Student: This site on bacterial L-serine ammonia-lyase mixes hydrophobic side chains and glycines with charged residues. How does a binder cover the greasy parts while accommodating the charges? The design is a 78-residue minibinder.

Target: MYLSTFDIFKIGIGPSSSHTVGPMRAARMFVEKLDGDGVLGRVHRIQSELYGSLGATGKGHGSDIATLLGLCGHDPEIIDVDSVPALVHEIRSGGALTVGGKHRIAYREKTDLLFFAGKSLPLHVNGLRFFALDVEGDELATQIYYSVGGGFVIDDSGVRDAWTP

Starting design: QESIRLSPAQLFAFAVIAMEEAERNNNGDPEELLDEALEEFSETLSPEEAKQFKDAFEKNPEYRQKFLDFIEKYRELQ

This is the structural model for those sequences.
């Protein structure tokens, strides 16, 4: 399955969405995978890694905020903008993420949200990698996503996954 | 006017840039901060998208007031 030029034009969100909407969707897709695989309730920690262009400029364009909100299950198409400051404050001051809106874990920004400016993942400069770890520190899941512009997200599974509208 | 309504995703992406601008200049005039955020966000868009976004703010004063209130709320949390 391939993205067509017409699919790209449907979104029309522009370049900033590769740093906000895309990362948010990728994080949300990762959480949906955890839930669909039946492992969400076993998650003790999530590590998020932002690479390449996201790693270099993402914090200045809100990729950090978008990723955290996506991990909490928020959808950029329906999120209440007025709620965003309080949501971010709660995560950072409370030191916790409510993953998928239903599973609360501890969150430490220094170790759980990392930016790698000088390193790109293989397929695109806007790469994200997530790890879900259990209480023993063992990996329950890992997935790479690419925020390829226009709000589109793809993964690295070798066959194109369902893509965002 | 349907042509001047912004999508939730557009509003979210702009809100994040407005938060970043407010954080960088935490003592600035909110009106000036919003104008700076508008210019910064517009530079990330195509000319057509930037015009659409700015026209929405010009034609709908409620958006401007919404984000002025948003900046003030963000500052109160800091």
């Amino acid at each position: 399955m391939y993205l067509s030029t017409f699919d790209i034009f449907k979104i029309g969100i522009g370049p900033s969405s590769s740093h906000t909407v895309g990362p948010m969707r990728a994080a949300r897709m990762f959480v949906e995978k955890l839930d669909g695989d039946g492992v969400l309730g076993r998650v003790h920690r999530i590590q998020s890694e932002l690479y390449g262009s996201l790693g270099a400029t993402g914090k200045g364009h809100g990729s950090d905020i978008a990723t955290l909100l996506g991990l909490c299950g928020h959808d950029p198409e329906i999120i209440d903008v007025d709620s965003v400051p309080a949501l971010v404050h709660e995560i950072r001051s409370g030191g916790a993420l409510t993953v998928g809106g239903k599973h609360r874990i501890a969150y430490r920004e220094k170790t759980d949200l990392l930016f790698f400016a000088g390193k790109s993942l293989p397929l695109h400069v806007n790469g994200l990698r997530f790890f879900a770890l259990d209480v023993e520190g063992d990996e329950l899941a890992t997935q790479i996503y690419y925020s390829v512009g226009g709000g589109f997200v793809i993964d690295d599974s070798g066959v194109r996954d369902a893509w965002t509208p | 006017q349907e042509s001047i309504r912004l999508s939730p995703a557009q509003l979210f992406a702009f809100a994040v840039i407005a938060m970043e601008e407010a954080e960088r200049n935490n003592n600035g005039d909110p009106e000036e901060l919003l104008d700076e955020a508008l210019e910064e966000f517009s530079e990330t868009l195509s000319p057509e998208e930037a015009k659409q976004f700015k026209d929405a703010f010009e034609k709908n004063p409620e958006y401007r007031q919404k984000f002025l209130d948003f900046i003030e709320k963000y500052r109160e949390l800091q």

Tutor: At the start, binder helix 1 sets F12 among the target's M24, A66, L69, I79 and V84, while helix 4 covers target V81 and P85 and pairs K66 with target D82. All structures and outcomes here come from prediction, not measurement, so real binding may differ. Each step is compared with the incumbent, the best design so far.

Student: What does E49L do in binder helix 3?

Tutor: It is predicted to destabilize the complex, so the starting design stays. E49 only grazes target G14, and with leucine the binder has no reliable placement. So faint a contact doesn't explain the loss.

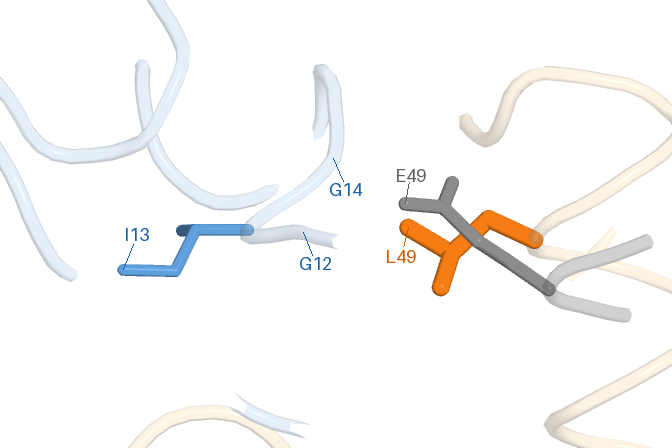
E49L near target G12, I13 and G14, with the old side chain gray, the new one orange and target residues blue. Each close-up shows one of several predicted models, with close polar atoms joined by dashes; the description keeps to bonds found in a majority of the models.

Student: And I17F with E20V, in helix 1?

Tutor: Predicted binding is improved, and both are carried forward. I17 had no consistent partner, whereas F17 rests against target H61. E20 sat near the target's acidic D64, and V20 instead meets target G60. Aromatic packing and relief of charge repulsion could both contribute.

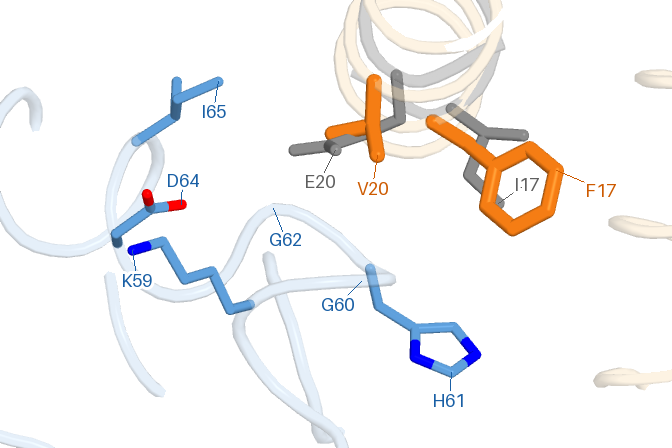
I17F and E20V beside target G60, H61, G62 and D64.

Student: How does A9T fare, in the same helix?

Tutor: A predicted gain, so it joins the incumbent. Alanine touched target P76 and made a backbone hydrogen bond with it. Threonine lacks that bond but adds contact with target V21 and E77, suggesting that a small branched side chain fills the space better.

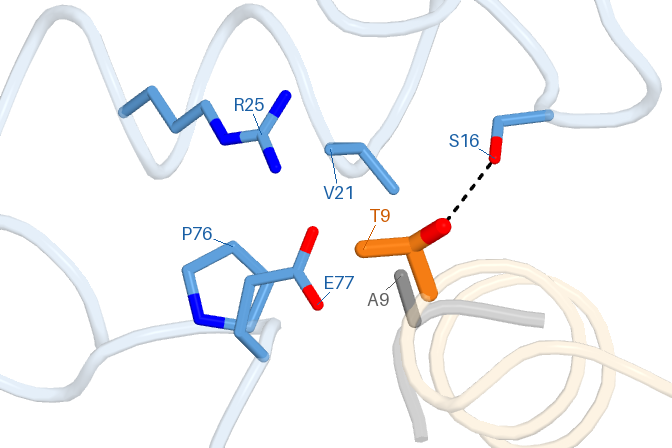
A9T among target V21, P76 and E77.

Student: What about V16I, further along helix 1?

Tutor: It is computed to be unfavorable and is dropped. Both side chains meet target T20, G62 and I65. Elsewhere, binder F12, M19 and T44 lose contact with target A66, P85 and H61 respectively, although helix 4 gains contacts. The extra carbon may shift how this design sits.

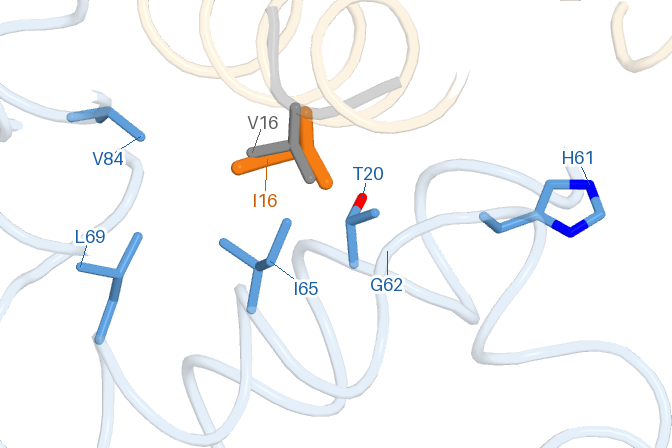
V16I facing target T20, G62 and I65.

Student: Suppose binder position 20 reverts, with V20E?

Tutor: The predicted effect is negative, so valine stays. Glutamate trades target G60 for G62 and again approaches D64, where the like charges probably repel. This single edit supports valine's share in the earlier paired gain.

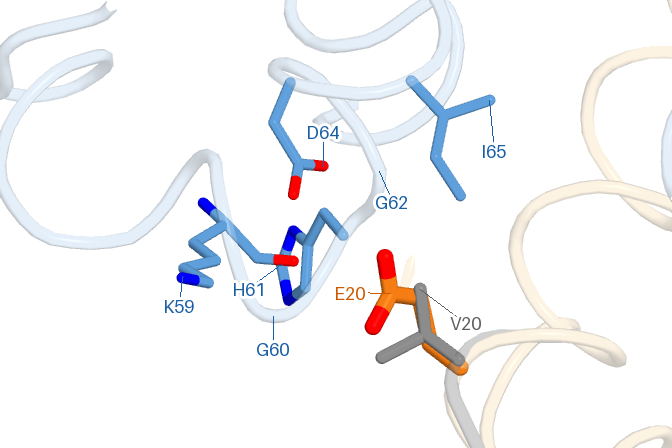
V20E near target G60, G62 and D64.

Student: What happens with F17H and E49Y?

Tutor: Predicted binding is reduced, and neither is kept. The smaller, more polar H17 only brushes target H61, while Y49 skims target I13 and leaves G14. Binder T9, F12 and T44 also lose contacts. Weaker packing against H61 is plausible, but the edits can't be separated.

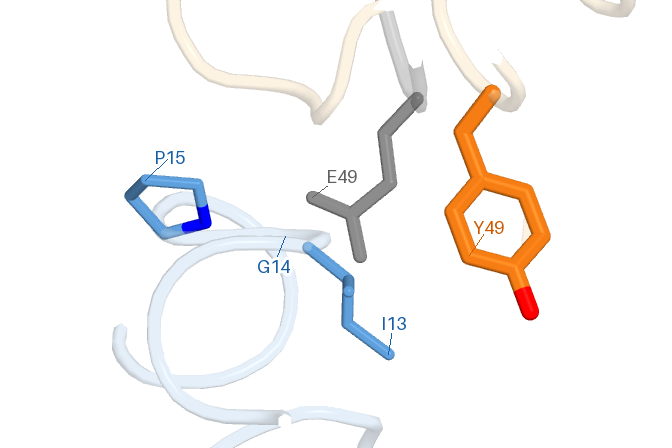
E49Y beside target I13, G14 and P15.

Student: And F12E with F17W?

Tutor: A large predicted loss leaves the incumbent in place. F12 sat in the target's hydrophobic pocket and F17 against H61, but the variant has no dependable binding position. Burying a carboxylate is usually costly, though tryptophan's bulk could also matter.

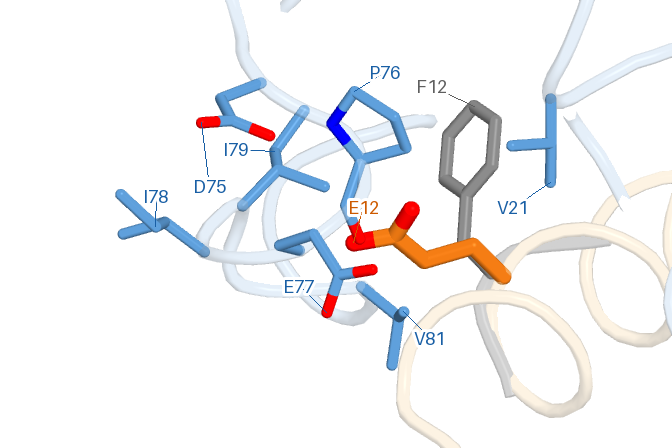
F12E, laid onto the earlier design's pose, near target V21, P76, E77 and I79.

Student: What does Q10E do together with V20E?

Tutor: The pair is predicted to destabilize the complex and is discarded. Binder position 10 has no lasting target contact either way. E20 again leaves target G60 for G62 and nears D64, so the same repulsion could account for the result.

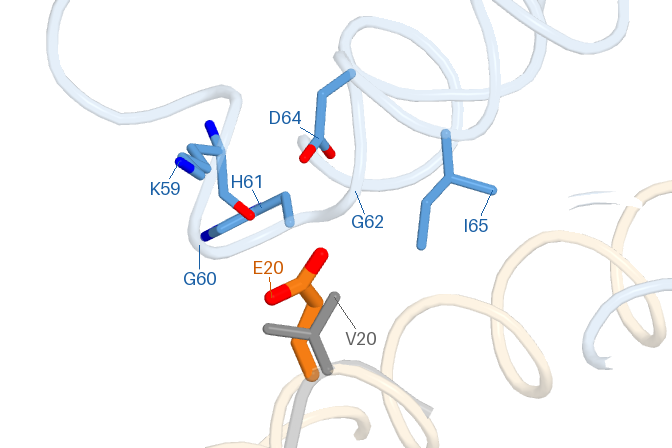
V20E alongside target G60, G62 and D64.

Student: How about F12Y with E49Y?

Tutor: They are computed to be strongly unfavorable, so neither stays. Y12 hydrogen-bonds to the backbone of target T20 and reaches V21, but leaves A66, L69 and V84. Y49 now lies against target I13, while binder T9 and T44 lose target E77 and H61. The hydroxyl may misplace the ring in its greasy pocket, but Y49 could share the blame.

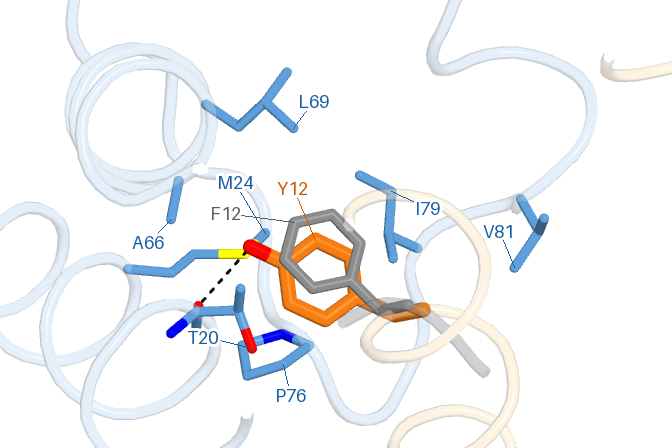
F12Y among target T20, M24, A66, L69, P76 and I79.

Student: What comes of T9L and A13L in helix 1?

Tutor: Predicted binding is greatly reduced, and both are dropped. T9 fitted against target V21, P76 and E77, and A13 just reached target T20 and V21. With the leucines, no convincing arrangement emerges. One or both probably crowd this close approach.

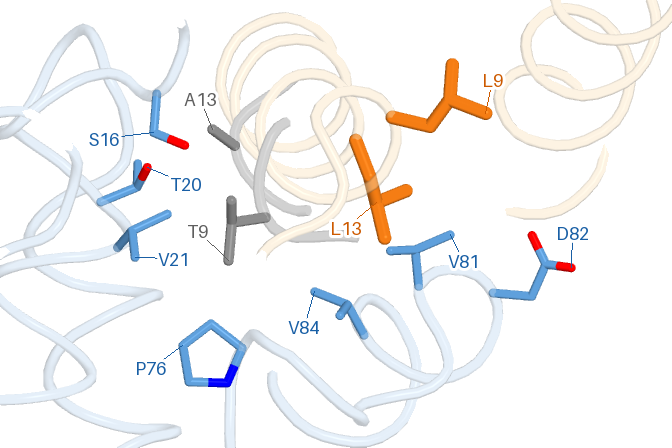
T9L and A13L, laid onto the earlier design's pose, near target T20, V21 and P76.

Student: And F12L with A13S?

Tutor: The predicted effect is positive, and both enter the incumbent. L12 keeps target M24, P76 and I79 but gives up T20, A66, L69 and V84. S13 meets target T20 more fully than alanine did. A smaller hydrophobe may let the helix settle, though neither edit is isolated. Fewer contacts need not mean a poorer fit.

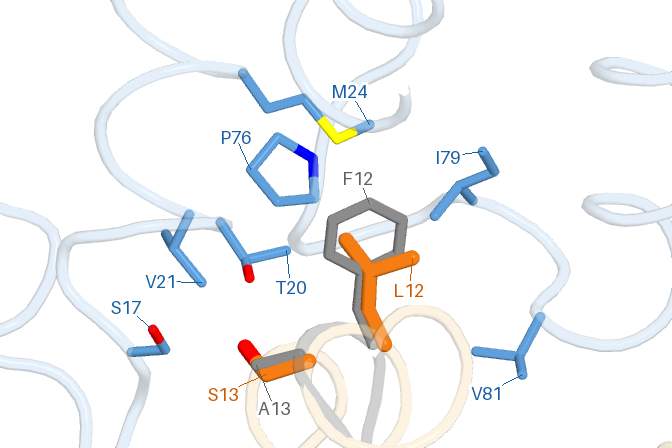
F12L and A13S beside target T20, M24, P76 and I79.

Student: What about E36K in helix 2 with Y74W in helix 4?

Tutor: They are predicted to stabilize the complex, and both are retained. Position 36 has no steady partner before or after. W74 keeps tyrosine's contact with target P85 and extends to V88, while binder F41 gains target S16. The broader ring covering hydrophobic surface is the likelier cause, but K36 may contribute.

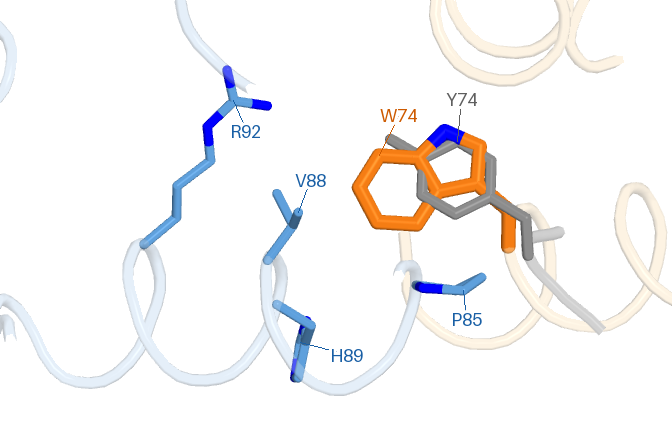
Y74W near target P85, V88 and H89.

Student: What do D35E and E76S change, in those same helices?

Tutor: Predicted binding is essentially unchanged, so the incumbent stands. Neither binder position engages the target, before or after. Binder E49 gains a hydrogen bond to the backbone of target G14, and binder K73 meets target P85, without evident benefit.

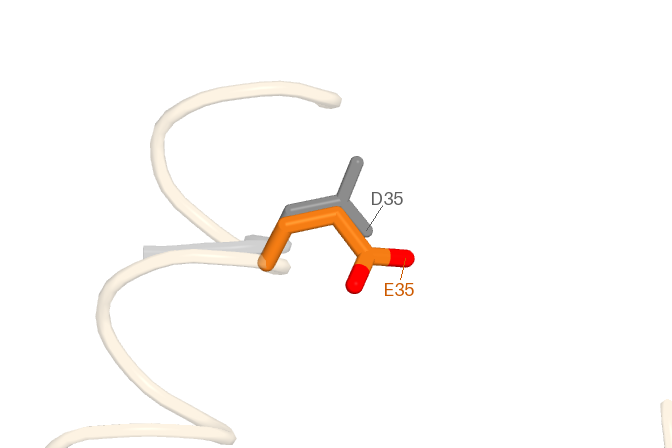
D35E, with no target residue close enough to be drawn.

Student: And K66R with F70Y, in helix 4?

Tutor: That is a predicted loss, and neither is adopted. R66 preserves the salt bridge to target D82. Y70 keeps target V81 and P85 and adds D82, while binder M19 gains P85. These contacts don't explain the decline.

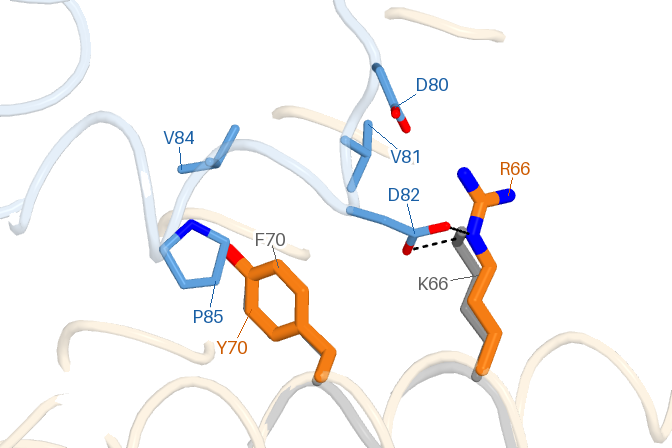
K66R and F70Y beside target V81, D82 and P85.

Student: How does V16I fare now, paired with D35E?

Tutor: The predicted effect is about neutral, so the incumbent holds. I16 keeps target G62 and I65 but exchanges T20 for A66, and position 35 stays off the interface. Binder L12 reaches target V81, and S13 swaps packing against target T20 for a hydrogen bond. Isoleucine's earlier cost may depend on neighbors that have since changed.

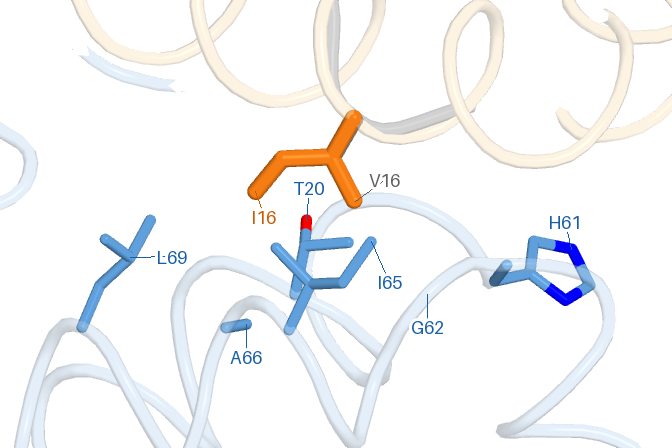
V16I near target T20, G62, I65 and A66.

Student: And V16I with S42A in helix 2?

Tutor: No clear predicted gain or loss, and neither is kept. I16 retains valine's partners and adds target A66, while position 42 has no stable contact either way. Binder L12 and S13 adjust as in the previous step. Isoleucine seems tolerated here, but offers no advantage.

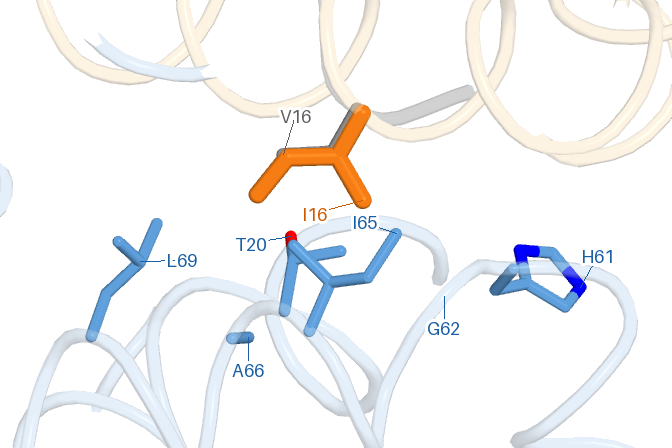
V16I against target T20, G62, I65 and A66.

Student: Which design is best overall?

Tutor: The incumbent carrying A9T, F12L, A13S, I17F, E20V, E36K and Y74W. Its predicted binding is greatly improved over the start, with a confidently modelled interface.

Final design: QESIRLSPTQLLSFAVFAMVEAERNNNGDPEELLDKALEEFSETLSPEEAKQFKDAFEKNPEYRQKFLDFIEKWRELQ

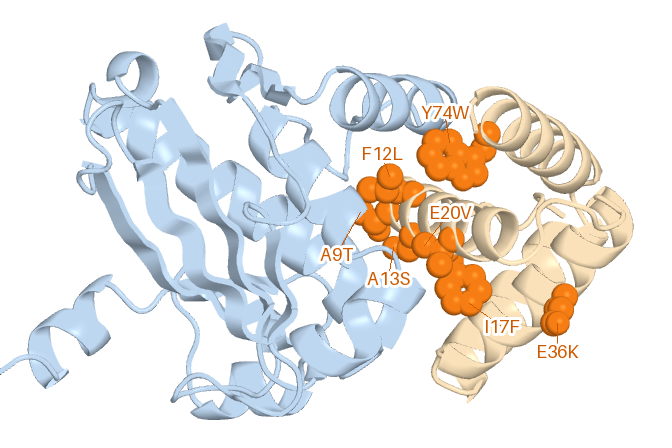
The final complex, with the target pale blue, the binder pale orange and side chains that differ from the start as orange spheres.

Student: So what does this target want from a binder?

Tutor: The predictions favor a closely fitted helix 1. It has small side chains at 9 and 13, threonine by target V21 and P76 and serine by target T20. Leucine at 12 meets target M24, P76 and I79, and valine suffices at 16. Phenylalanine at 17 covers target H61, and an uncharged valine at 20 lies against G60.

In helix 4, binder F70, W74 and L77 cover the target's V81, P85, V88 and H89. Binder K66 and E23 form salt bridges with target D82 and R92, and helix 2 sets F41 and T44 against target S16 and P15. Most of these are modelled contacts never probed singly.

The clearest thing to avoid is an acid at binder position 20, near target D64. The predictions also disfavor leucine at 49 and, from paired edits only, glutamate or tyrosine at 12, histidine or tryptophan at 17, tyrosine at 49, leucines at 9 and 13, and R66 with Y70.